Client: My target is the iron-binding protein IscA from Gammaproteobacteria.

Target sequence: MAITLTDTAAQRIRDFLDKRGKGIGLRLGVKPSGCSGMAYVMEFADELQDEDQVFEDKGVKLIIDPKSLLYLDGTELDYAKEGLNEGFKFNNPNEKDRCGCGESFTV

Starting minibinder: DRLRKRAEMRLGIELLKEAIRNGKSSIVLQNMYLEFQILVDVYEKKFGDSEYADAAFSEMRRTYDDFLNQ

The two are predicted to dock like this:
């Protein structure tokens, strides 16, 4: 079990793909942040690369490179609207620590 | 209408830069980045102007990457 989606997140991703009019799914990743940590990255995926691993939940394909999967395994991707803030939220049980600025995984 | 869409892409880039300067949360910034990608792709499909679309997205991506490296 690698990555799952809440119903809300899955619907939002499908809505985004429909608006875009192309794409096979959502690419998820992590990349080094300047705070000595990792930041989450999301991009639309139009095609697969040779090393990509594809996970499908609730009709949405999630594309993840093997290095990022080490950090993302077990993550539930949610979509939240909290007051004026709206966006995807990574509920990652593997998170240990956040950057001193309070944002452990920014994108 | 082509010029209006170009202005929307330029504005989107400037709004991201302003949101970064104002300390908006990573959730807000990530959502802006995804929405911008949709805007650029819609523009490219409608007008066939891949050169402008690629340049606009490259600037947005650079702006976002610079933020992540701070």
């Amino acid at each position: 079990m690698a990555i799952t989606l809440t119903d809300t997140a899955a619907q939002r991703i499908r809505d985004f793909l429909d608006k875009r009019g192309k794409g096979i799914g959502l690419r998820l990743g992590v990349k080094p942040s300047g705070c000595s940590g990792m930041a989450y990255v999301m991009e639309f995926a139009d095609e697969l690369q040779d090393e990509d691993q594809v996970f499908e939940d609730k009709g949405v394909k999630l594309i993840i490179d093997p290095k990022s999967l080490l950090y993302l395994d077990g993550t539930e991707l949610d979509y939240a609207k909290e007051g004026l803030n709206e966006g995807f939220k990574f509920n990652n049980p593997n998170e240990k620590d956040r950057c001193g600025c309070g944002e452990s995984f920014t994108v | 209408d082509r010029l209006r869409k170009r202005a929307e892409m330029r504005l989107g880039i400037e709004l991201l830069k302003e949101a970064i300067r104002n300390g908006k949360s990573s959730i807000v910034l990530q959502n802006m980045y995804l929405e911008f990608q949709i805007l650029v792709d819609v523009y490219e499909k409608k007008f066939g102007d891949s050169e402008y679309a690629d340049a606009a997205f490259s600037e947005m991506r650079r702006t976002y990457d610079d933020f992540l490296n701070q």

Consultant: Every structure and binding outcome here comes from computation, not from experiment.

Client: Take the binder with phenylalanine in place of Tyr64 and histidine in place of Leu68. Is the effect on affinity enhancing, neutral or detrimental?

Consultant: Neutral, by prediction, so the starting design remains the parent, the best so far. On helix 3, neither ring at position 64 keeps hold of the target. His68 preserves leucine's contacts with target Lys31 and Gly34, adding Ala39 but losing a hydrogen bond to Ser33.

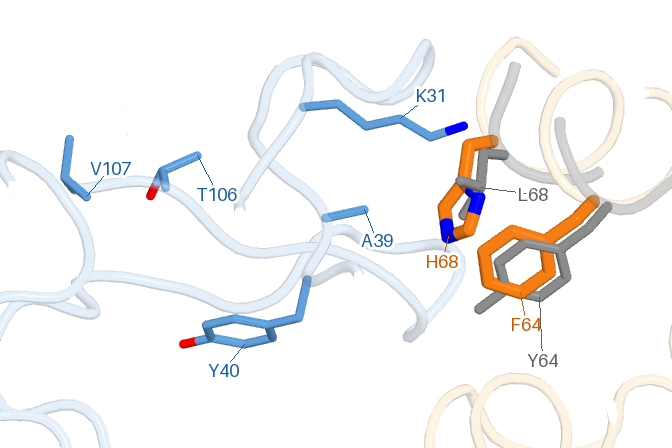
Histidine in place of Leu68 and phenylalanine in place of Tyr64, with old side chains gray, new ones orange, and target residues, including Lys31, Ala39 and Tyr40, blue. Here and below, any dashes link polar atoms that lie close in one sampled model; the text follows the consensus of the predictions, so the two can differ.

Client: Does leucine in place of Gln70 make the binder stickier?

Consultant: No, it is predicted to be about equally sticky. At the binder's tip, glutamine only grazes target Gly34 and Cys35, and leucine only grazes Ser33 and Gly34, so there seems little to bury it against.

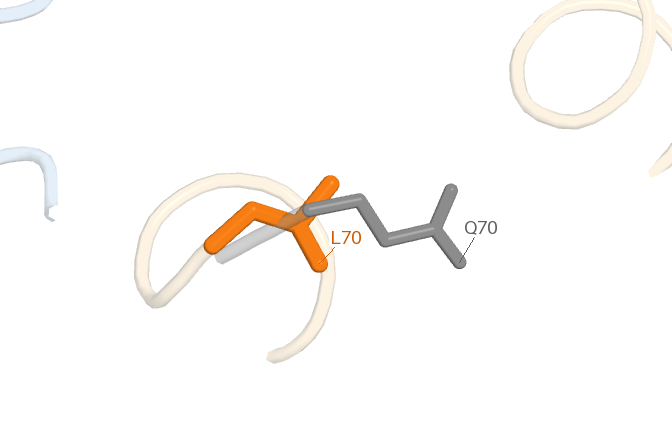
Leucine in place of Gln70, with no target residue near enough to show.

Client: Should I prioritize tyrosine in place of Ile27 together with valine in place of Ile38?

Consultant: Yes, predicted binding rises, and this mutant becomes the parent. Both positions lie on helix 2. Ile27 rests against target Glu86 and Gly87; tyrosine also reaches Asn85, Phe88 and Lys89, and hydrogen-bonds to the backbone of Ala80 and Gly87. The smaller Val38 keeps isoleucine's target partners, Phe16, Lys19, Arg20 and Phe44. Tyrosine changes more contacts, but neither substitution can be credited alone.

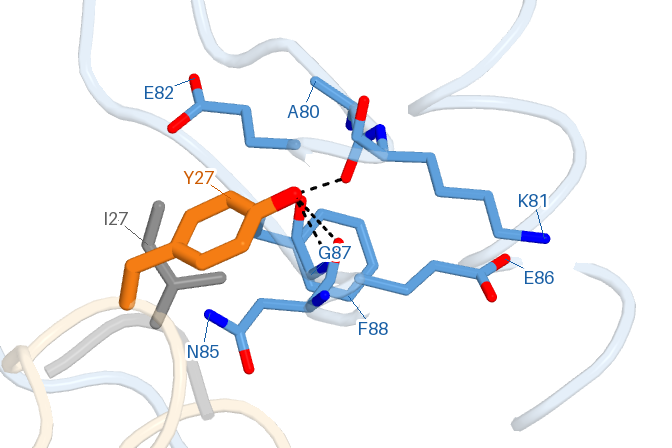
Tyrosine in place of Ile27, beside target Ala80, Asn85, Glu86, Gly87 and Phe88.

Client: Were the binder to carry glutamine in place of Tyr27, how would it fare?

Consultant: Likely on par with the parent, which stays. Glutamine gives up target Asn85 and Lys89 but makes the same backbone hydrogen bonds to Ala80 and Gly87, suggesting that the aromatic ring is dispensable.

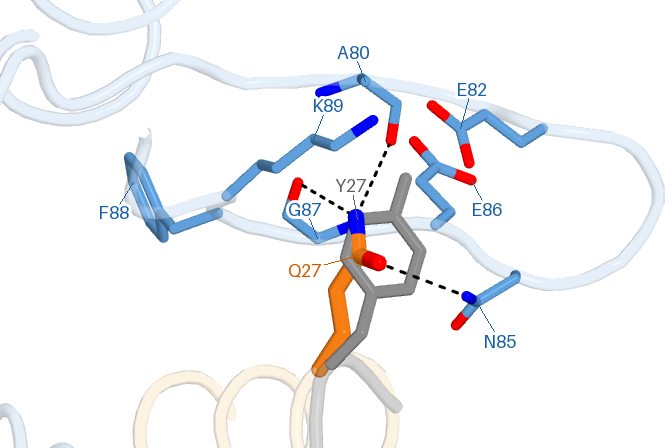
Glutamine in place of Tyr27, beside target Ala80, Glu86, Gly87 and Phe88.

Client: How would you classify aspartate in place of Gln70?

Consultant: Neutral for predicted affinity. Glutamine's faint touch on target Gly34 and Cys35 disappears, and the new negative charge finds no lasting partner.

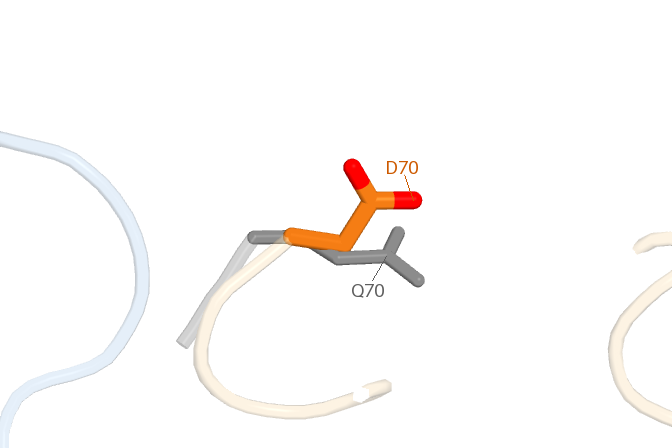
Aspartate in place of Gln70, with no target residue close enough to draw.

Client: Is the binder stickier with proline in place of Leu34?

Consultant: No, it is predicted to be far less sticky. Leu34, on helix 2, nestles among target Met42, Glu43, Phe44 and Phe88, a largely hydrophobic patch of strands. The mutant cannot be placed reliably on the target. Proline lacks a backbone amide hydrogen, so it probably disturbs the helix as well as removing leucine's packing.

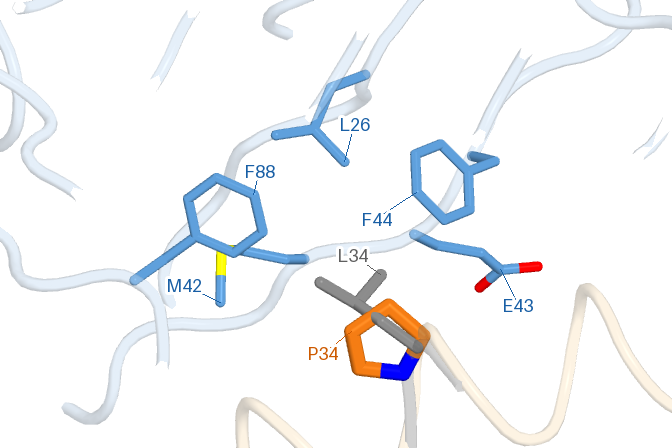
Proline in place of Leu34, laid onto the parent's pose by target Leu26, Met42, Phe44 and Phe88.

Client: Does arginine in place of Leu34 deserve priority?

Consultant: No, deprioritize it; predicted binding falls sharply. Again no dependable bound arrangement emerges. Occupying leucine's place among target Met42, Phe44 and Phe88 would presumably mean stripping water from a long, charged side chain, which is costly.

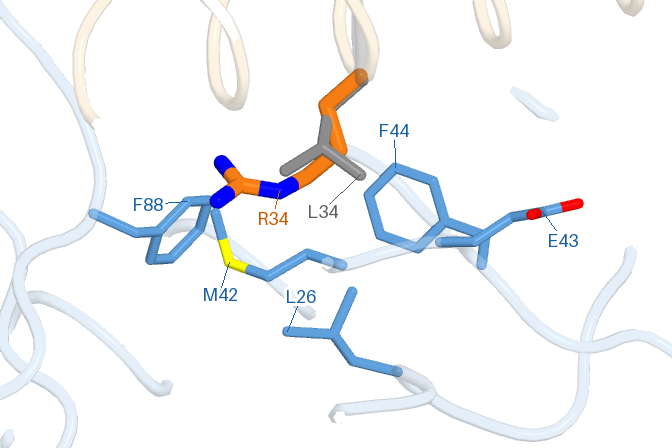
Arginine in place of Leu34, laid onto the parent's pose by target Met42, Glu43, Phe44 and Phe88.

Client: How would a mutant with glutamate in place of Lys24 and tyrosine in place of Leu34 fare?

Consultant: Likely far worse than the parent. Its placement is too uncertain to read new contacts. Lys24 sits in a binder loop with no regular target partner, so suspicion falls on tyrosine fitting poorly where leucine sat, though the pair does not separate their effects.

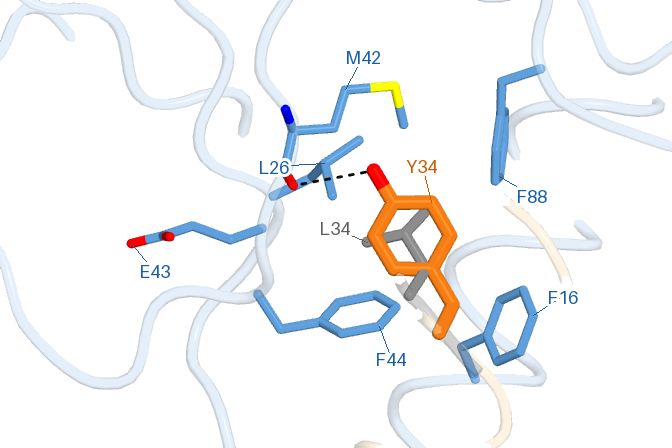
Tyrosine in place of Leu34, with target Phe16, Met42, Phe44 and Phe88.

Client: Classify glutamine in place of Leu34 with methionine in place of Phe57.

Consultant: Strongly detrimental, by prediction, with no trustworthy model of the complex. Glutamine is near leucine in size, but its polar amide may suit the hydrophobic patch badly. Replacing Phe57, which leans from helix 3 onto target Glu43, could also contribute.

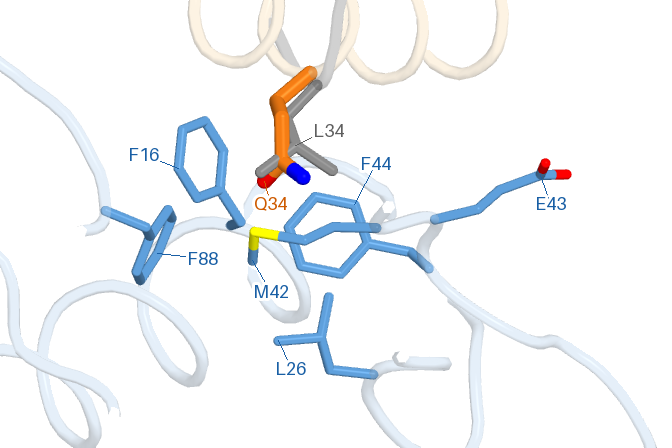
Glutamine in place of Leu34, with target Leu26, Met42, Phe44 and Phe88.

Client: Does alanine in place of Gln30 make the binder stickier?

Consultant: Yes, stickier in the prediction, and it becomes the parent. Gln30, on helix 2, hydrogen-bonds to the backbone of target Tyr40 and lies against Met42; alanine hardly reaches either. However, binder Tyr64 and Leu68 now meet target Val41, even as binder Tyr27 and Val28 lose some packing. A small, helix-favoring residue may let the surfaces settle together differently.

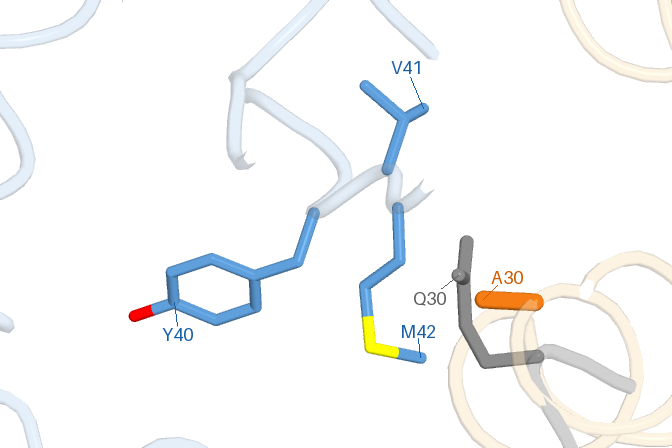
Alanine in place of Gln30, facing target Tyr40, Val41 and Met42.

Client: Should I prioritize glutamate in place of Leu3?

Consultant: There is no particular reason to; predicted binding is essentially unchanged. This position is on helix 1, and neither side chain engages the target consistently.

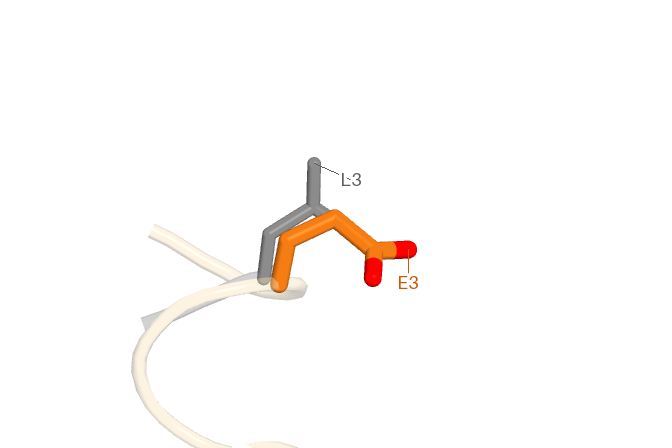
Glutamate in place of Leu3, with no target residue within drawing range.

Client: Suppose the binder carries methionine in place of Asp41 and arginine in place of Phe67. How does it compare?

Consultant: Likely worse than the parent. Asp41, on helix 2, forms salt bridges with target Arg20 and Lys22; methionine touches both but cannot pair with their charges. On helix 3, Arg67 adds a salt bridge to target Glu103, where phenylalanine only packed, while binder Arg61 loses its bridge to target Glu43. The lost charge pairs may outweigh the gain, though neither substitution is isolated.

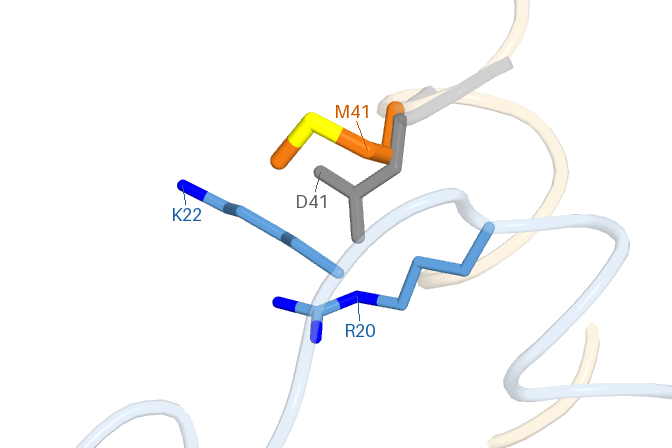
Methionine in place of Asp41, next to target Arg20 and Lys22.

Client: Is leucine in place of Gln37, plus serine in place of Leu68, enhancing, neutral or detrimental?

Consultant: Detrimental to predicted affinity. Leu37, on helix 2, still lies against target Phe44 but cannot make glutamine's hydrogen bond to its backbone. Ser68 touches target Lys31 instead of Val41, giving up a hydrophobic contact. Either substitution could be responsible.

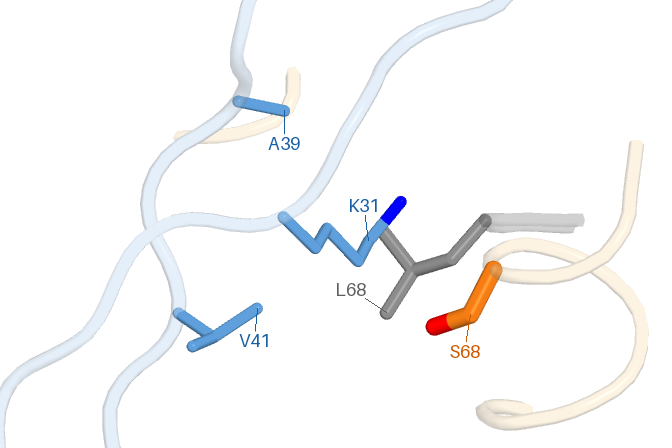
Serine in place of Leu68, near target Lys31, Ala39 and Val41.

Client: Do arginine in place of Ser25 and tyrosine in place of Phe67 make it stickier?

Consultant: No, about equally sticky as modelled. Ser25, in a binder loop, skims target Gly102 and Glu103, whereas arginine meets the like-charged target Arg98. Tyr67 trades packing against target Glu103 for a hydrogen bond to its backbone. Gains and repulsion may cancel, and neither substitution is kept.

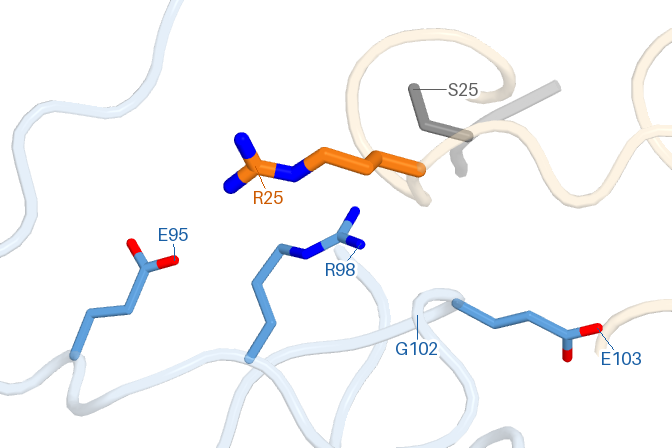
Arginine in place of Ser25, near target Arg98, Gly102 and Glu103.

Client: When choosing binders to make, should I favor lysine in place of Gln37?

Consultant: Yes, prioritize it; computed binding rises, making this the parent. Lysine stays against target Phe44, loses the backbone hydrogen bond and approaches the positive target Arg20 and Lys22. Elsewhere, binder Glu35 gains contact with target Phe16, and binder Tyr64 leaves target Val41. These contacts do not readily explain the improvement.

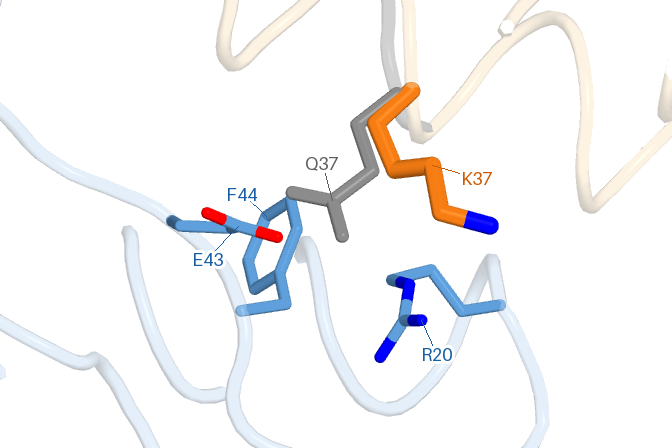
Lysine in place of Gln37, by target Arg20, Glu43 and Phe44.

Client: Were it to carry methionine in place of Lys37, how would it do?

Consultant: Likely worse than the parent. Methionine removes the crowding of positive charges and rests against target Glu43 and Phe44. But binder Arg61 loses its salt bridge to target Glu43, and binder Ser26 its contact with target Glu103, so the cost may be indirect.

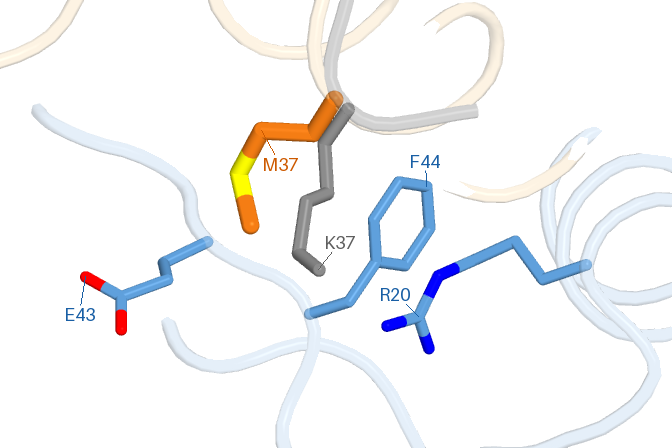
Methionine in place of Lys37, by target Arg20, Glu43 and Phe44.

Client: Classify isoleucine in place of Tyr27 combined with leucine in place of Lys45.

Consultant: Enhancing, by prediction, and both pass into the new parent. Tyr27, modelled at this stage against only target Lys89, gives way to an isoleucine against Phe90, a natural hydrophobic pairing. Further along helix 2, Lys45 hydrogen-bonds to the backbone of target Lys19, while leucine just brushes Lys19 and Arg20. Each substitution's share is unknown.

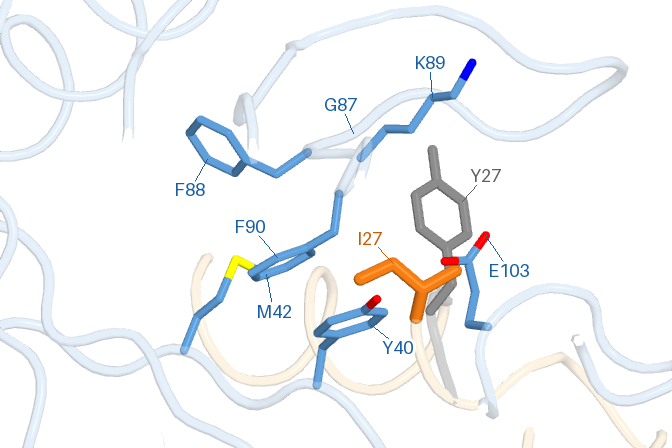
Isoleucine in place of Tyr27, near target Phe88, Lys89 and Phe90.

Client: Is it stickier with isoleucine in place of Ala30 and arginine in place of Lys37?

Consultant: No, it is expected to be much less sticky. Ile30 presses against target Val41 and Met42, where alanine made little contact. Arg37 keeps lysine's neighbors and adds a salt bridge to target Glu43. Those added contacts do not account for the drop. Bulk at position 30 might hinder close seating, but arginine could be involved too.

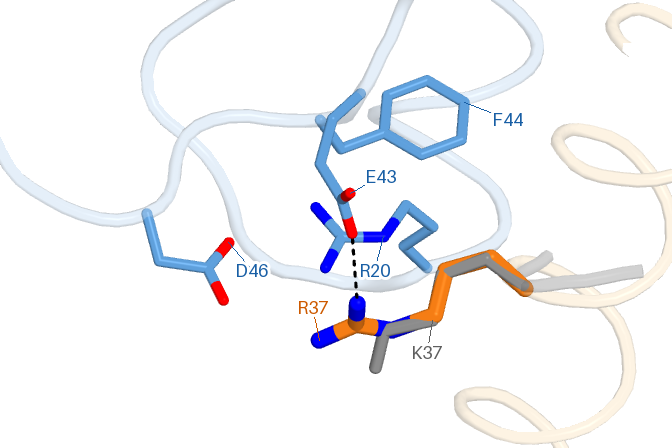
Arginine in place of Lys37, near target Arg20, Glu43, Phe44 and Asp46.

Client: Should I prioritize glutamine in place of Ile27 with tryptophan in place of Leu34?

Consultant: No, predicted binding falls steeply, and the parent stands. Gln27 keeps isoleucine's contact with target Phe90, hydrogen-bonds to its backbone and touches Tyr40. Trp34 meets leucine's target partners plus Phe16, while binder Glu35 loses target Phe16 and binder Val38 loses target Arg20. The large ring may displace its neighbors, although glutamine's part cannot be separated.

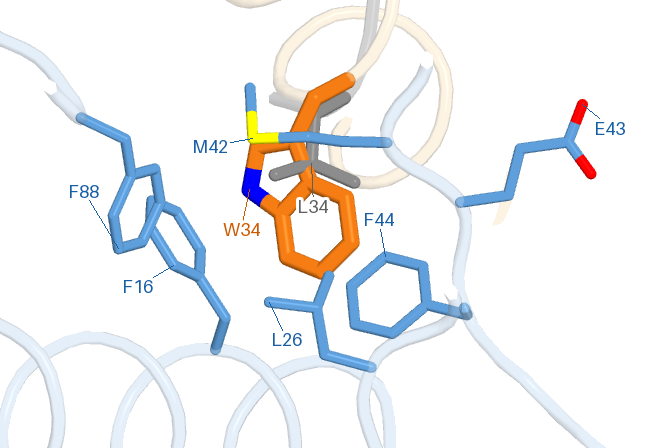
Tryptophan in place of Leu34, among target Phe16, Leu26, Met42, Phe44 and Phe88.

Client: Which design ranks best overall?

Consultant: The current parent, with Ala30, Lys37, Val38 and Leu45, and Ile27 as at the start. It is predicted to bind far better than the starting design, and its interface is modelled with confidence.

Its sequence: DRLRKRAEMRLGIELLKEAIRNGKSSIVLANMYLEFKVLVDVYELKFGDSEYADAAFSEMRRTYDDFLNQ

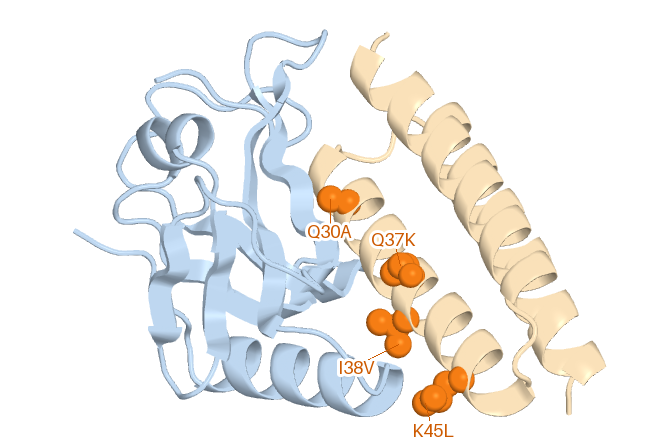
The final complex, with the target pale blue, the binder pale orange and side chains that differ from the start as orange spheres.

Client: What does this target want from a binder?

Consultant: The predictions favor an interface carried by helix 2, centered on Leu34 against target Leu26, Met42, Phe44 and Phe88. Modest hydrophobic side chains accompany it: Val38 against target Phe16 and Phe44, Ile27 against target Phe90, and, from helix 3, Leu68 against target Val41. Position 27 appears to accept several chemistries.

They also favor a small residue at binder position 30, lysine over glutamine or methionine at 37, and probably a negative charge at 41, facing target Arg20. The substitutions at 3 and 70 make little difference.

Above all, avoid replacing Leu34: every mutant with proline or a charged, polar or aromatic residue there is predicted to bind far worse, though some carry a second substitution. Be wary, too, of bulk at 30 and of removing Asp41's charge, and do not assume that extra contacts mean better predicted binding.